Biochemist: This site on the PAH domain of human Sin3a mixes exposed hydrophobic side chains with charged and amide groups. How does an antibody cover the greasy surface without stranding its polar neighbours?

The target: SKHGGGTESLFFDKVRKALRSAEAYENFLRCLVIFNQEVISRAELVQLVSPFLGKFPELFNWFKNFLGYK

The starting Fv: VH: QVQLQQSGPRLVRPSQTLSLTCAISGDSISSSGSAWSWIRQSPSRGLEWLGRTFYRRRWYDDYAVSVKSRITVNPDTSRNQFTLQLNSVTPEDTALYYCARAPFLPGGDGDDVDYWGQGTLVTVSS VL: QSALTQPASVSGSPGQSITISCTGTSSNIGGFSFVSWYQQHPDKAPKVLLYEVSKRPSGVSSRFSGSKSGNTASLTISGLQAEDQADYHCSSLYNVLQIVFGGGTKLTVL

Structure prediction before any mutation:
Amino acid sequence: SKHGGGTESLFFDKVRKALRSAEAYENFLRCLVIFNQEVISRAELVQLVSPFLGKFPELFNWFKNFLGYK
Amino acid sequence: QVQLQQSGPRLVRPSQTLSLTCAISGDSISSSGSAWSWIRQSPSRGLEWLGRTFYRRRWYDDYAVSVKSRITVNPDTSRNQFTLQLNSVTPEDTALYYCARAPFLPGGDGDDVDYWGQGTLVTVSS
Amino acid sequence: QSALTQPASVSGSPGQSITISCTGTSSNIGGFSFVSWYQQHPDKAPKVLLYEVSKRPSGVSSRFSGSKSGNTASLTISGLQAEDQADYHCSSLYNVLQIVFGGGTKLTVL
């Protein structure tokens, strides 16, 4: 089945609501775009998103696990 | 250790192109984790980041919105240097121009250590 | 004019502590923890004092400390010394790949 995408969509909805700022959410997404373009490493991505997700441990832990980051 | 040596003309006429060169010794312009920047300083605007170039499997550029339409920062790997070109200058572009090496992200791999050139005062005047 | 607002000048006596503020928006200081502080003596290039809000490079005195609350970052210099008389600049990451500076603060040691 191809239903794995629902979990990722839920995560992004939770982040958008948690950040409560369209500007913050757009900057979070820019970090991901830059990572997907291979401009930054996995460690650099975690460092960049820490100000956005660090206040939300469950979301941040999910994100790190999704990346395969320890 | 790492040194940045600037060169270029100090007087440029309005509407012309300002060109400056920054030669690097003690490091490679292609080294990962570093970005090669131009910053200027004037009494009216203080320090102003203009842009940078950096290498991550390919060359990338980032430019300040205020100058994006007029600026180019070019790496030259064969001479281990990078240049600033700022087109269509006006007297408002009169400033002390610095080149600099800094980590791509502060606190990335290792300490955040800046290396700055000595500066080139460029006057834009008729 | 400057994206980040700093007081134009600050003064203090030897031995005192002083604080220099740097105020931005949620697009820069408020949204990221990549604030740097630079010290600049006359006729010299700037030198980094702090990065990532509060981290000190090797060789920078522990008298320099930094913090951030909301959209405002602060540099505190304790045990003020004559050689601390200089210009101080803040910078911040903006929109992930951009860098913006404050207007600078002249510190006078009386």

Structural biologist: Every structure and outcome here is computed, and none is measured. Numbering runs sequentially along each chain. Binder residues are marked heavy or light, and the rest are the target's.

Biochemist: Light F32 rests against N27 and F52. True or false: light F32Y would boost predicted affinity.

Structural biologist: False; it stays about level, so the start remains the current lead. Tyrosine keeps both contacts and hydrogen-bonds to N27, but heavy R57 loses its salt bridge to E38, perhaps offsetting that.

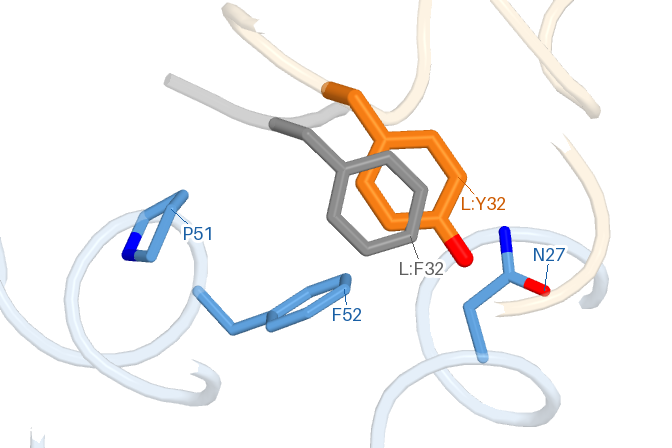
Light F32Y near N27, P51 and F52, with the old side chain gray, the new orange and target residues blue. These views use one predicted model apiece and draw its polar contacts as dashes; the description keeps to bonds found in a majority of the models.

Biochemist: Heavy R57 pairs with E38, and heavy L105 lies against E44 and L48. Tighter or looser after heavy R57K and L105T?

Structural biologist: Looser, by prediction, with no reliable pose. Small, polar threonine may cover L48 poorly, but the edits aren't separated.

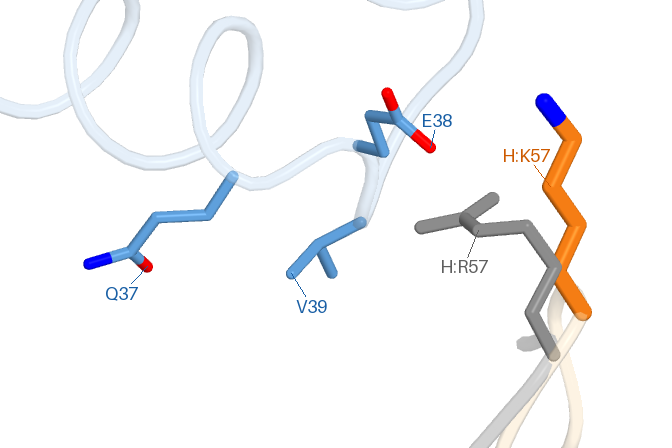
Heavy R57K beside Q37, E38 and V39.

Biochemist: Heavy F54 touches V39, heavy R57 pairs with E38, heavy G108 has no steady partner, and light S27 hydrogen-bonds to E23. What happens with heavy F54Y, R57Y and G108H plus light S27R?

Structural biologist: Predicted affinity probably falls. The placement is uncertain, so losing the charge opposite E38 is only a possible cause.

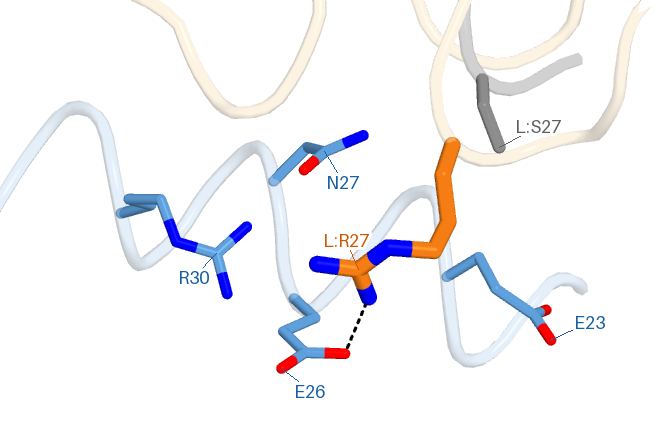
Light S27R with E23, E26, N27 and R30.

Biochemist: Light N95 only grazes N27 and R30. True or false: light N95L would cost some binding.

Structural biologist: False; it gains predicted binding and becomes the current lead. Leucine settles against R30, whose long aliphatic stem plausibly suits a nonpolar neighbour.

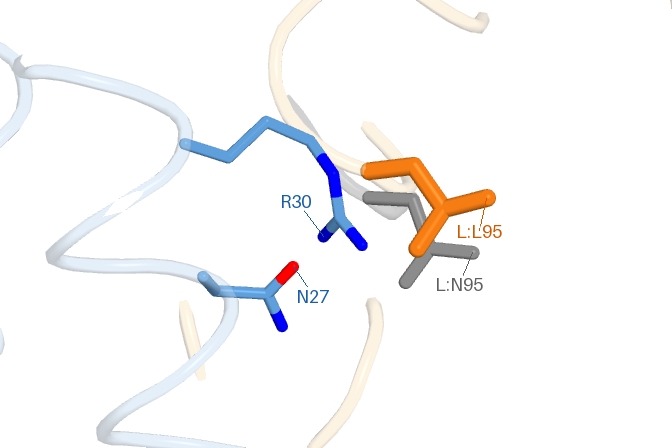
Light N95L beside N27 and R30.

Biochemist: Heavy R57 pairs with E38, heavy Y60 meets V39 and Q37's backbone, heavy F104 covers V39 and I40, and light S33 brushes P51. True or false: heavy R57K, Y60V and F104Y with light S33E would boost affinity.

Structural biologist: False; predicted affinity drops sharply, and no dependable pose emerges. Disturbing the aromatic cover of V39 may contribute.

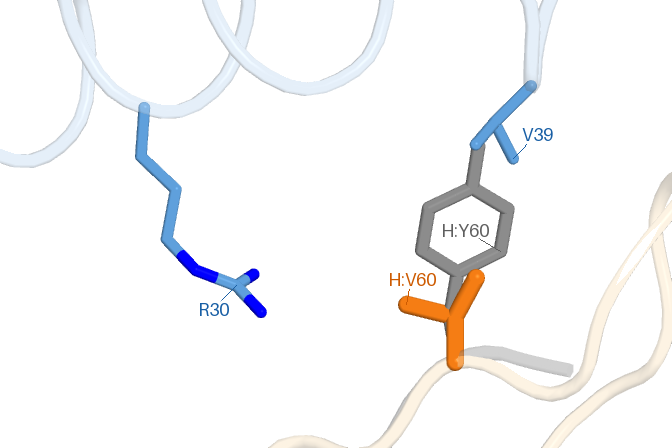
Heavy Y60V with R30 and V39, the old binder overlaid on the new pose.

Biochemist: Light F34 contacts Q47 and L48, while light V96 nestles among R30, C31, I34 and L48. Tighter or looser after light F34Y and V96G?

Structural biologist: Far looser in the prediction, with the geometry unresolved. Glycine removes valine's packing surface, and presumably nothing in this combination compensates.

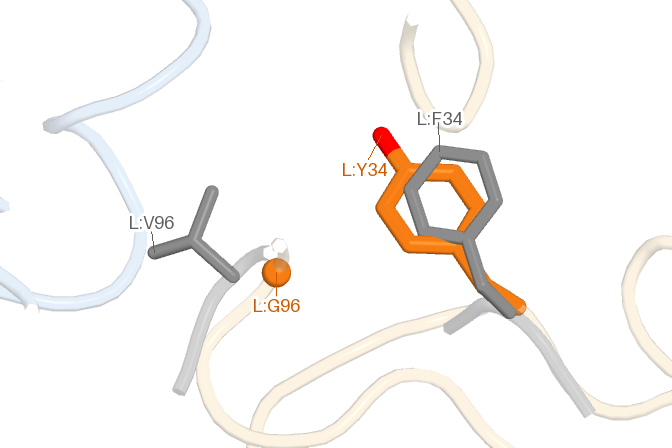
Light V96G and F34Y, the old binder overlaid on the new pose.

Biochemist: Light F32 leans on N27 and F52, and light F34 on Q47 and L48. What happens with light F32Y and F34Y together?

Structural biologist: Predicted affinity falls. Burying hydroxyls can be costly, though there is no trustworthy pose to check that against.

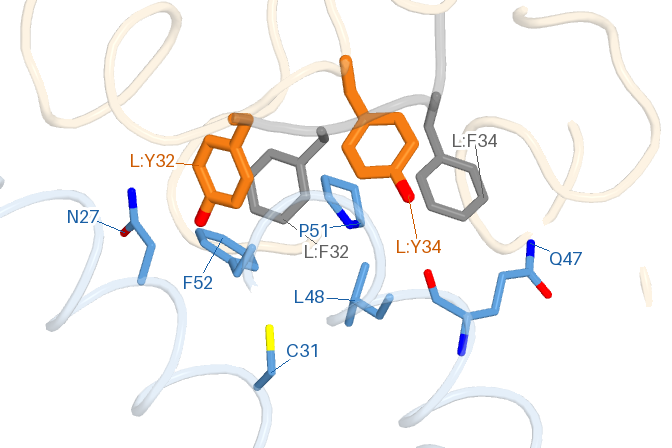
Light F32Y and F34Y around N27, Q47, L48 and F52.

Biochemist: True or false: light F34Y alone, at that contact with Q47 and L48, would cost binding.

Structural biologist: True, predicted binding is lost. The ring keeps L48 but leaves Q47, and light V96 loses I34. The hydroxyl seems to fit poorly in this arrangement.

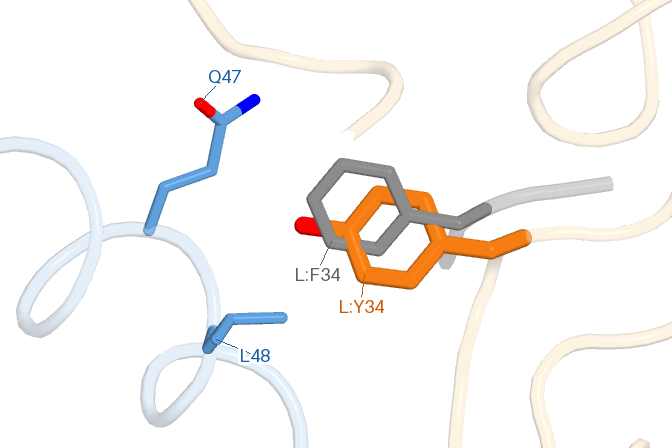
Light F34Y beside Q47 and L48.

Biochemist: Light G31 hardly reaches P51 and F52. True or false: light G31F would boost affinity.

Structural biologist: False; predicted affinity dips slightly. The new ring meets A24, N27 and F52, but light F32 loses the latter two, suggesting competition for one surface.

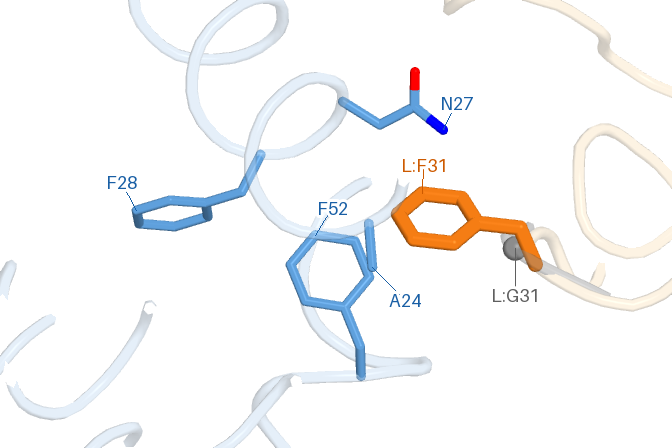
Light G31F among A24, N27, F28 and F52.

Biochemist: Heavy R56 bonds to E44 and V39's backbone, and heavy L105 touches E44 and L48. Light G31 skims P51 and F52, and light F32 covers N27 and F52. Tighter or looser after heavy R56Y and L105K with light G31V and F32L?

Structural biologist: Much looser, as modelled, and without a settled pose. Removing a salt bridge and putting charge beside L48 are both plausible causes.

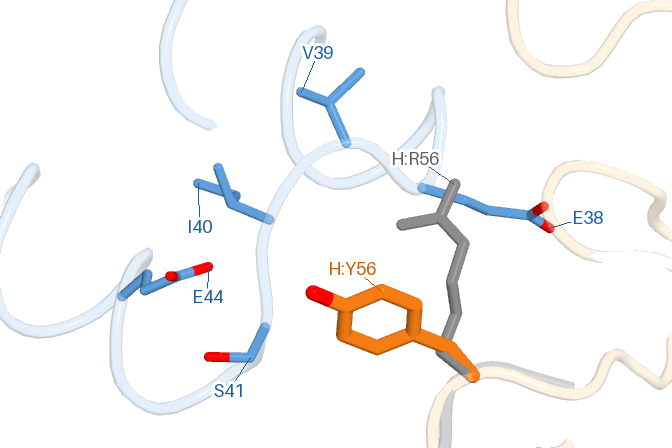
Heavy R56Y near V39, I40 and E44, the old binder overlaid on the new pose.

Biochemist: Heavy F54 sits on V39. What happens to affinity with heavy F54L?

Structural biologist: It is predicted to hold roughly steady, and the edit isn't kept. Leucine scarcely reaches V39, but new hydrogen bonds from heavy CDR3 to Q47 and S41 may compensate.

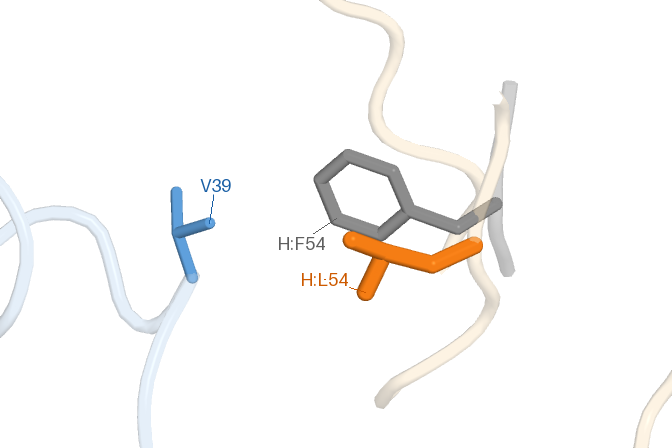
Heavy F54L beside V39.

Biochemist: Back to light F34, against Q47 and L48. True or false: light F34I would cost binding.

Structural biologist: True, a little predicted binding is lost. Isoleucine only brushes L48, probably lacking the ring's reach.

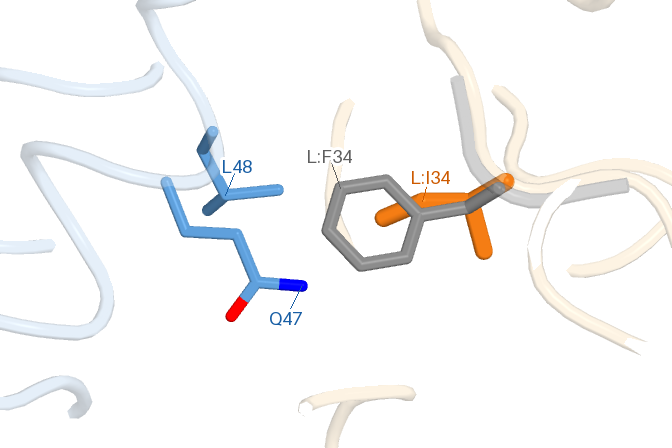
Light F34I beside Q47 and L48.

Biochemist: True or false: light G31M, replacing the glycine that skims P51 and F52, would boost affinity.

Structural biologist: False; computed affinity goes down. Methionine contacts A24, P51 and F52, but light F32 loses N27 and light S26 loses E23. Phenylalanine brings those losses too, so bulk here may displace neighbours.

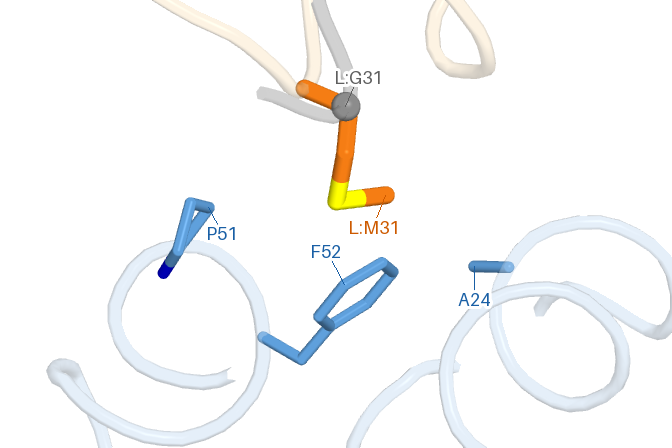
Light G31M with A24, P51 and F52.

Biochemist: Heavy P106 has no steady contact. Light F32 touches N27 and F52, light F34 touches Q47 and L48, and light V96 meets R30, C31, I34 and L48. Tighter or looser after heavy P106D with light F32Y, F34Y and V96G?

Structural biologist: Tighter, by prediction, and this becomes the current lead. The pose shifts. Light Y32 hydrogen-bonds to L48's backbone and lies against L48 and P51, while light Y34 hydrogen-bonds to Q47. Light G96 makes only glancing contacts, heavy D106 has no steady partner, and the light-chain hydrogen bonds to E23 go.

Perhaps removing valine allows a seating that satisfies both hydroxyls. Yet the smaller sets of these edits all score level or worse, so the credit belongs to the combination.

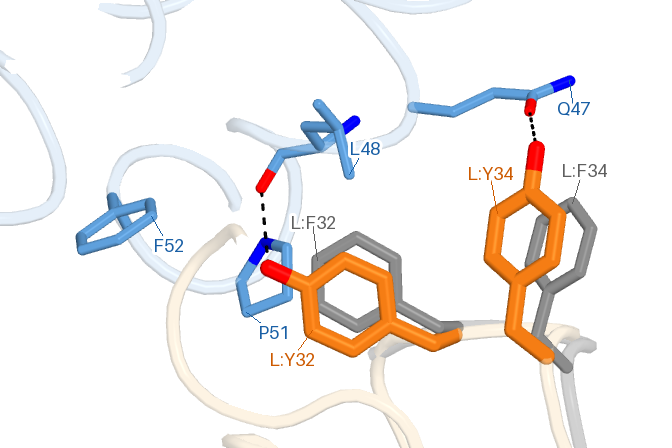
Light F32Y and F34Y with Q47, L48, P51 and F52, the old binder overlaid on the new pose.

Biochemist: Heavy R57 still pairs with E38, and light Y94 grazes E23. What happens with heavy R57K and light Y94D?

Structural biologist: Predicted affinity rises greatly, making this the current lead. Lysine keeps the salt bridge and also packs against E38. Light D94 has no steady contact, light L95 gains P51, and heavy-chain bonds to R30 disappear. A closer fit at E38 and P51 may help, but the contacts don't explain so large a gain, and neither edit is isolated.

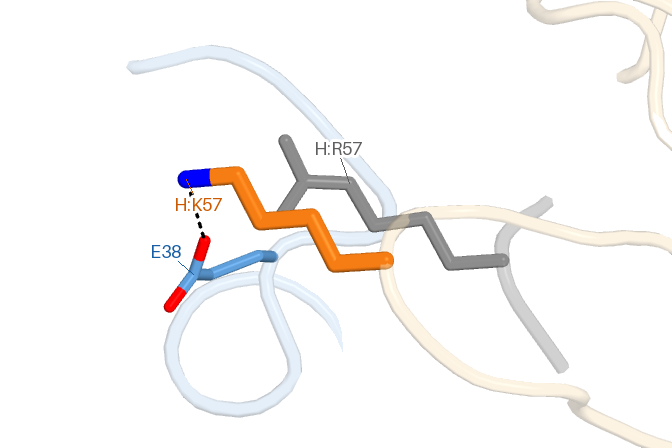
Heavy R57K beside E38.

Biochemist: Heavy R56 holds V39, and heavy L105 touches E44 and L48. Light Y32 engages L48 and P51, and light L95 covers P51 and F52. True or false: heavy R56L and L105F with light Y32F and L95M would cost binding.

Structural biologist: True, much of the predicted binding is lost, and no clear pose remains. Two side chains that hydrogen-bond to the target's backbone are replaced, which may matter alongside the altered packing.

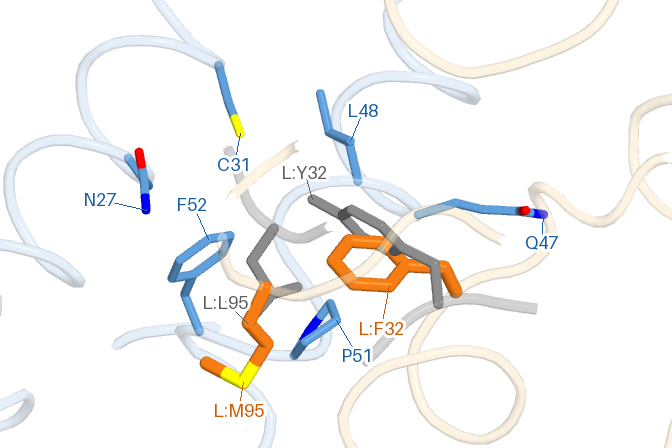
Light Y32F and L95M near L48, P51 and F52.

Biochemist: Which design comes out best overall?

Structural biologist: The one carrying heavy R57K and P106D with light F32Y, F34Y, Y94D, N95L and V96G. Its interface is confidently modelled, and its predicted binding is far better than the start's.

Its sequence: VH: QVQLQQSGPRLVRPSQTLSLTCAISGDSISSSGSAWSWIRQSPSRGLEWLGRTFYRKRWYDDYAVSVKSRITVNPDTSRNQFTLQLNSVTPEDTALYYCARAPFLDGGDGDDVDYWGQGTLVTVSS VL: QSALTQPASVSGSPGQSITISCTGTSSNIGGYSYVSWYQQHPDKAPKVLLYEVSKRPSGVSSRFSGSKSGNTASLTISGLQAEDQADYHCSSLDLGLQIVFGGGTKLTVL

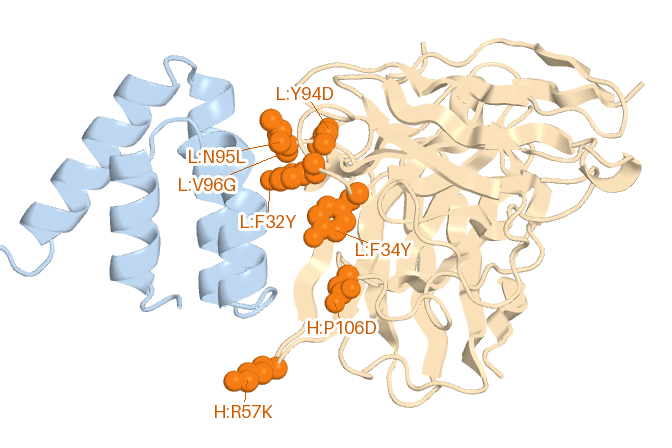
The whole final complex, target pale blue and binder pale orange, with side chains that differ from the start as orange spheres.

Biochemist: So what does this target want from a binder?

Structural biologist: The predictions favor nonpolar cover with well-placed polar partners. Heavy F54, R56 and Y60 surround V39, with heavy R56 bonding to its backbone, and heavy K57 supplies positive charge opposite E38. Leucines suit the helical surface: heavy L105 on E44 and L48, light L95 on P51 and F52, and light L97 on R30 and L48. Light Y32 and Y34 offer hydroxyls to L48's backbone and Q47, a pairing favored here only alongside light G96 and heavy D106.

The predictions disfavor bulk at light 31 and lone changes to light F34, at least in the earlier pose. More tentatively, since those edits come in groups, they disfavor polar residues at heavy 105 and removing the side chains that bond to the target's backbone.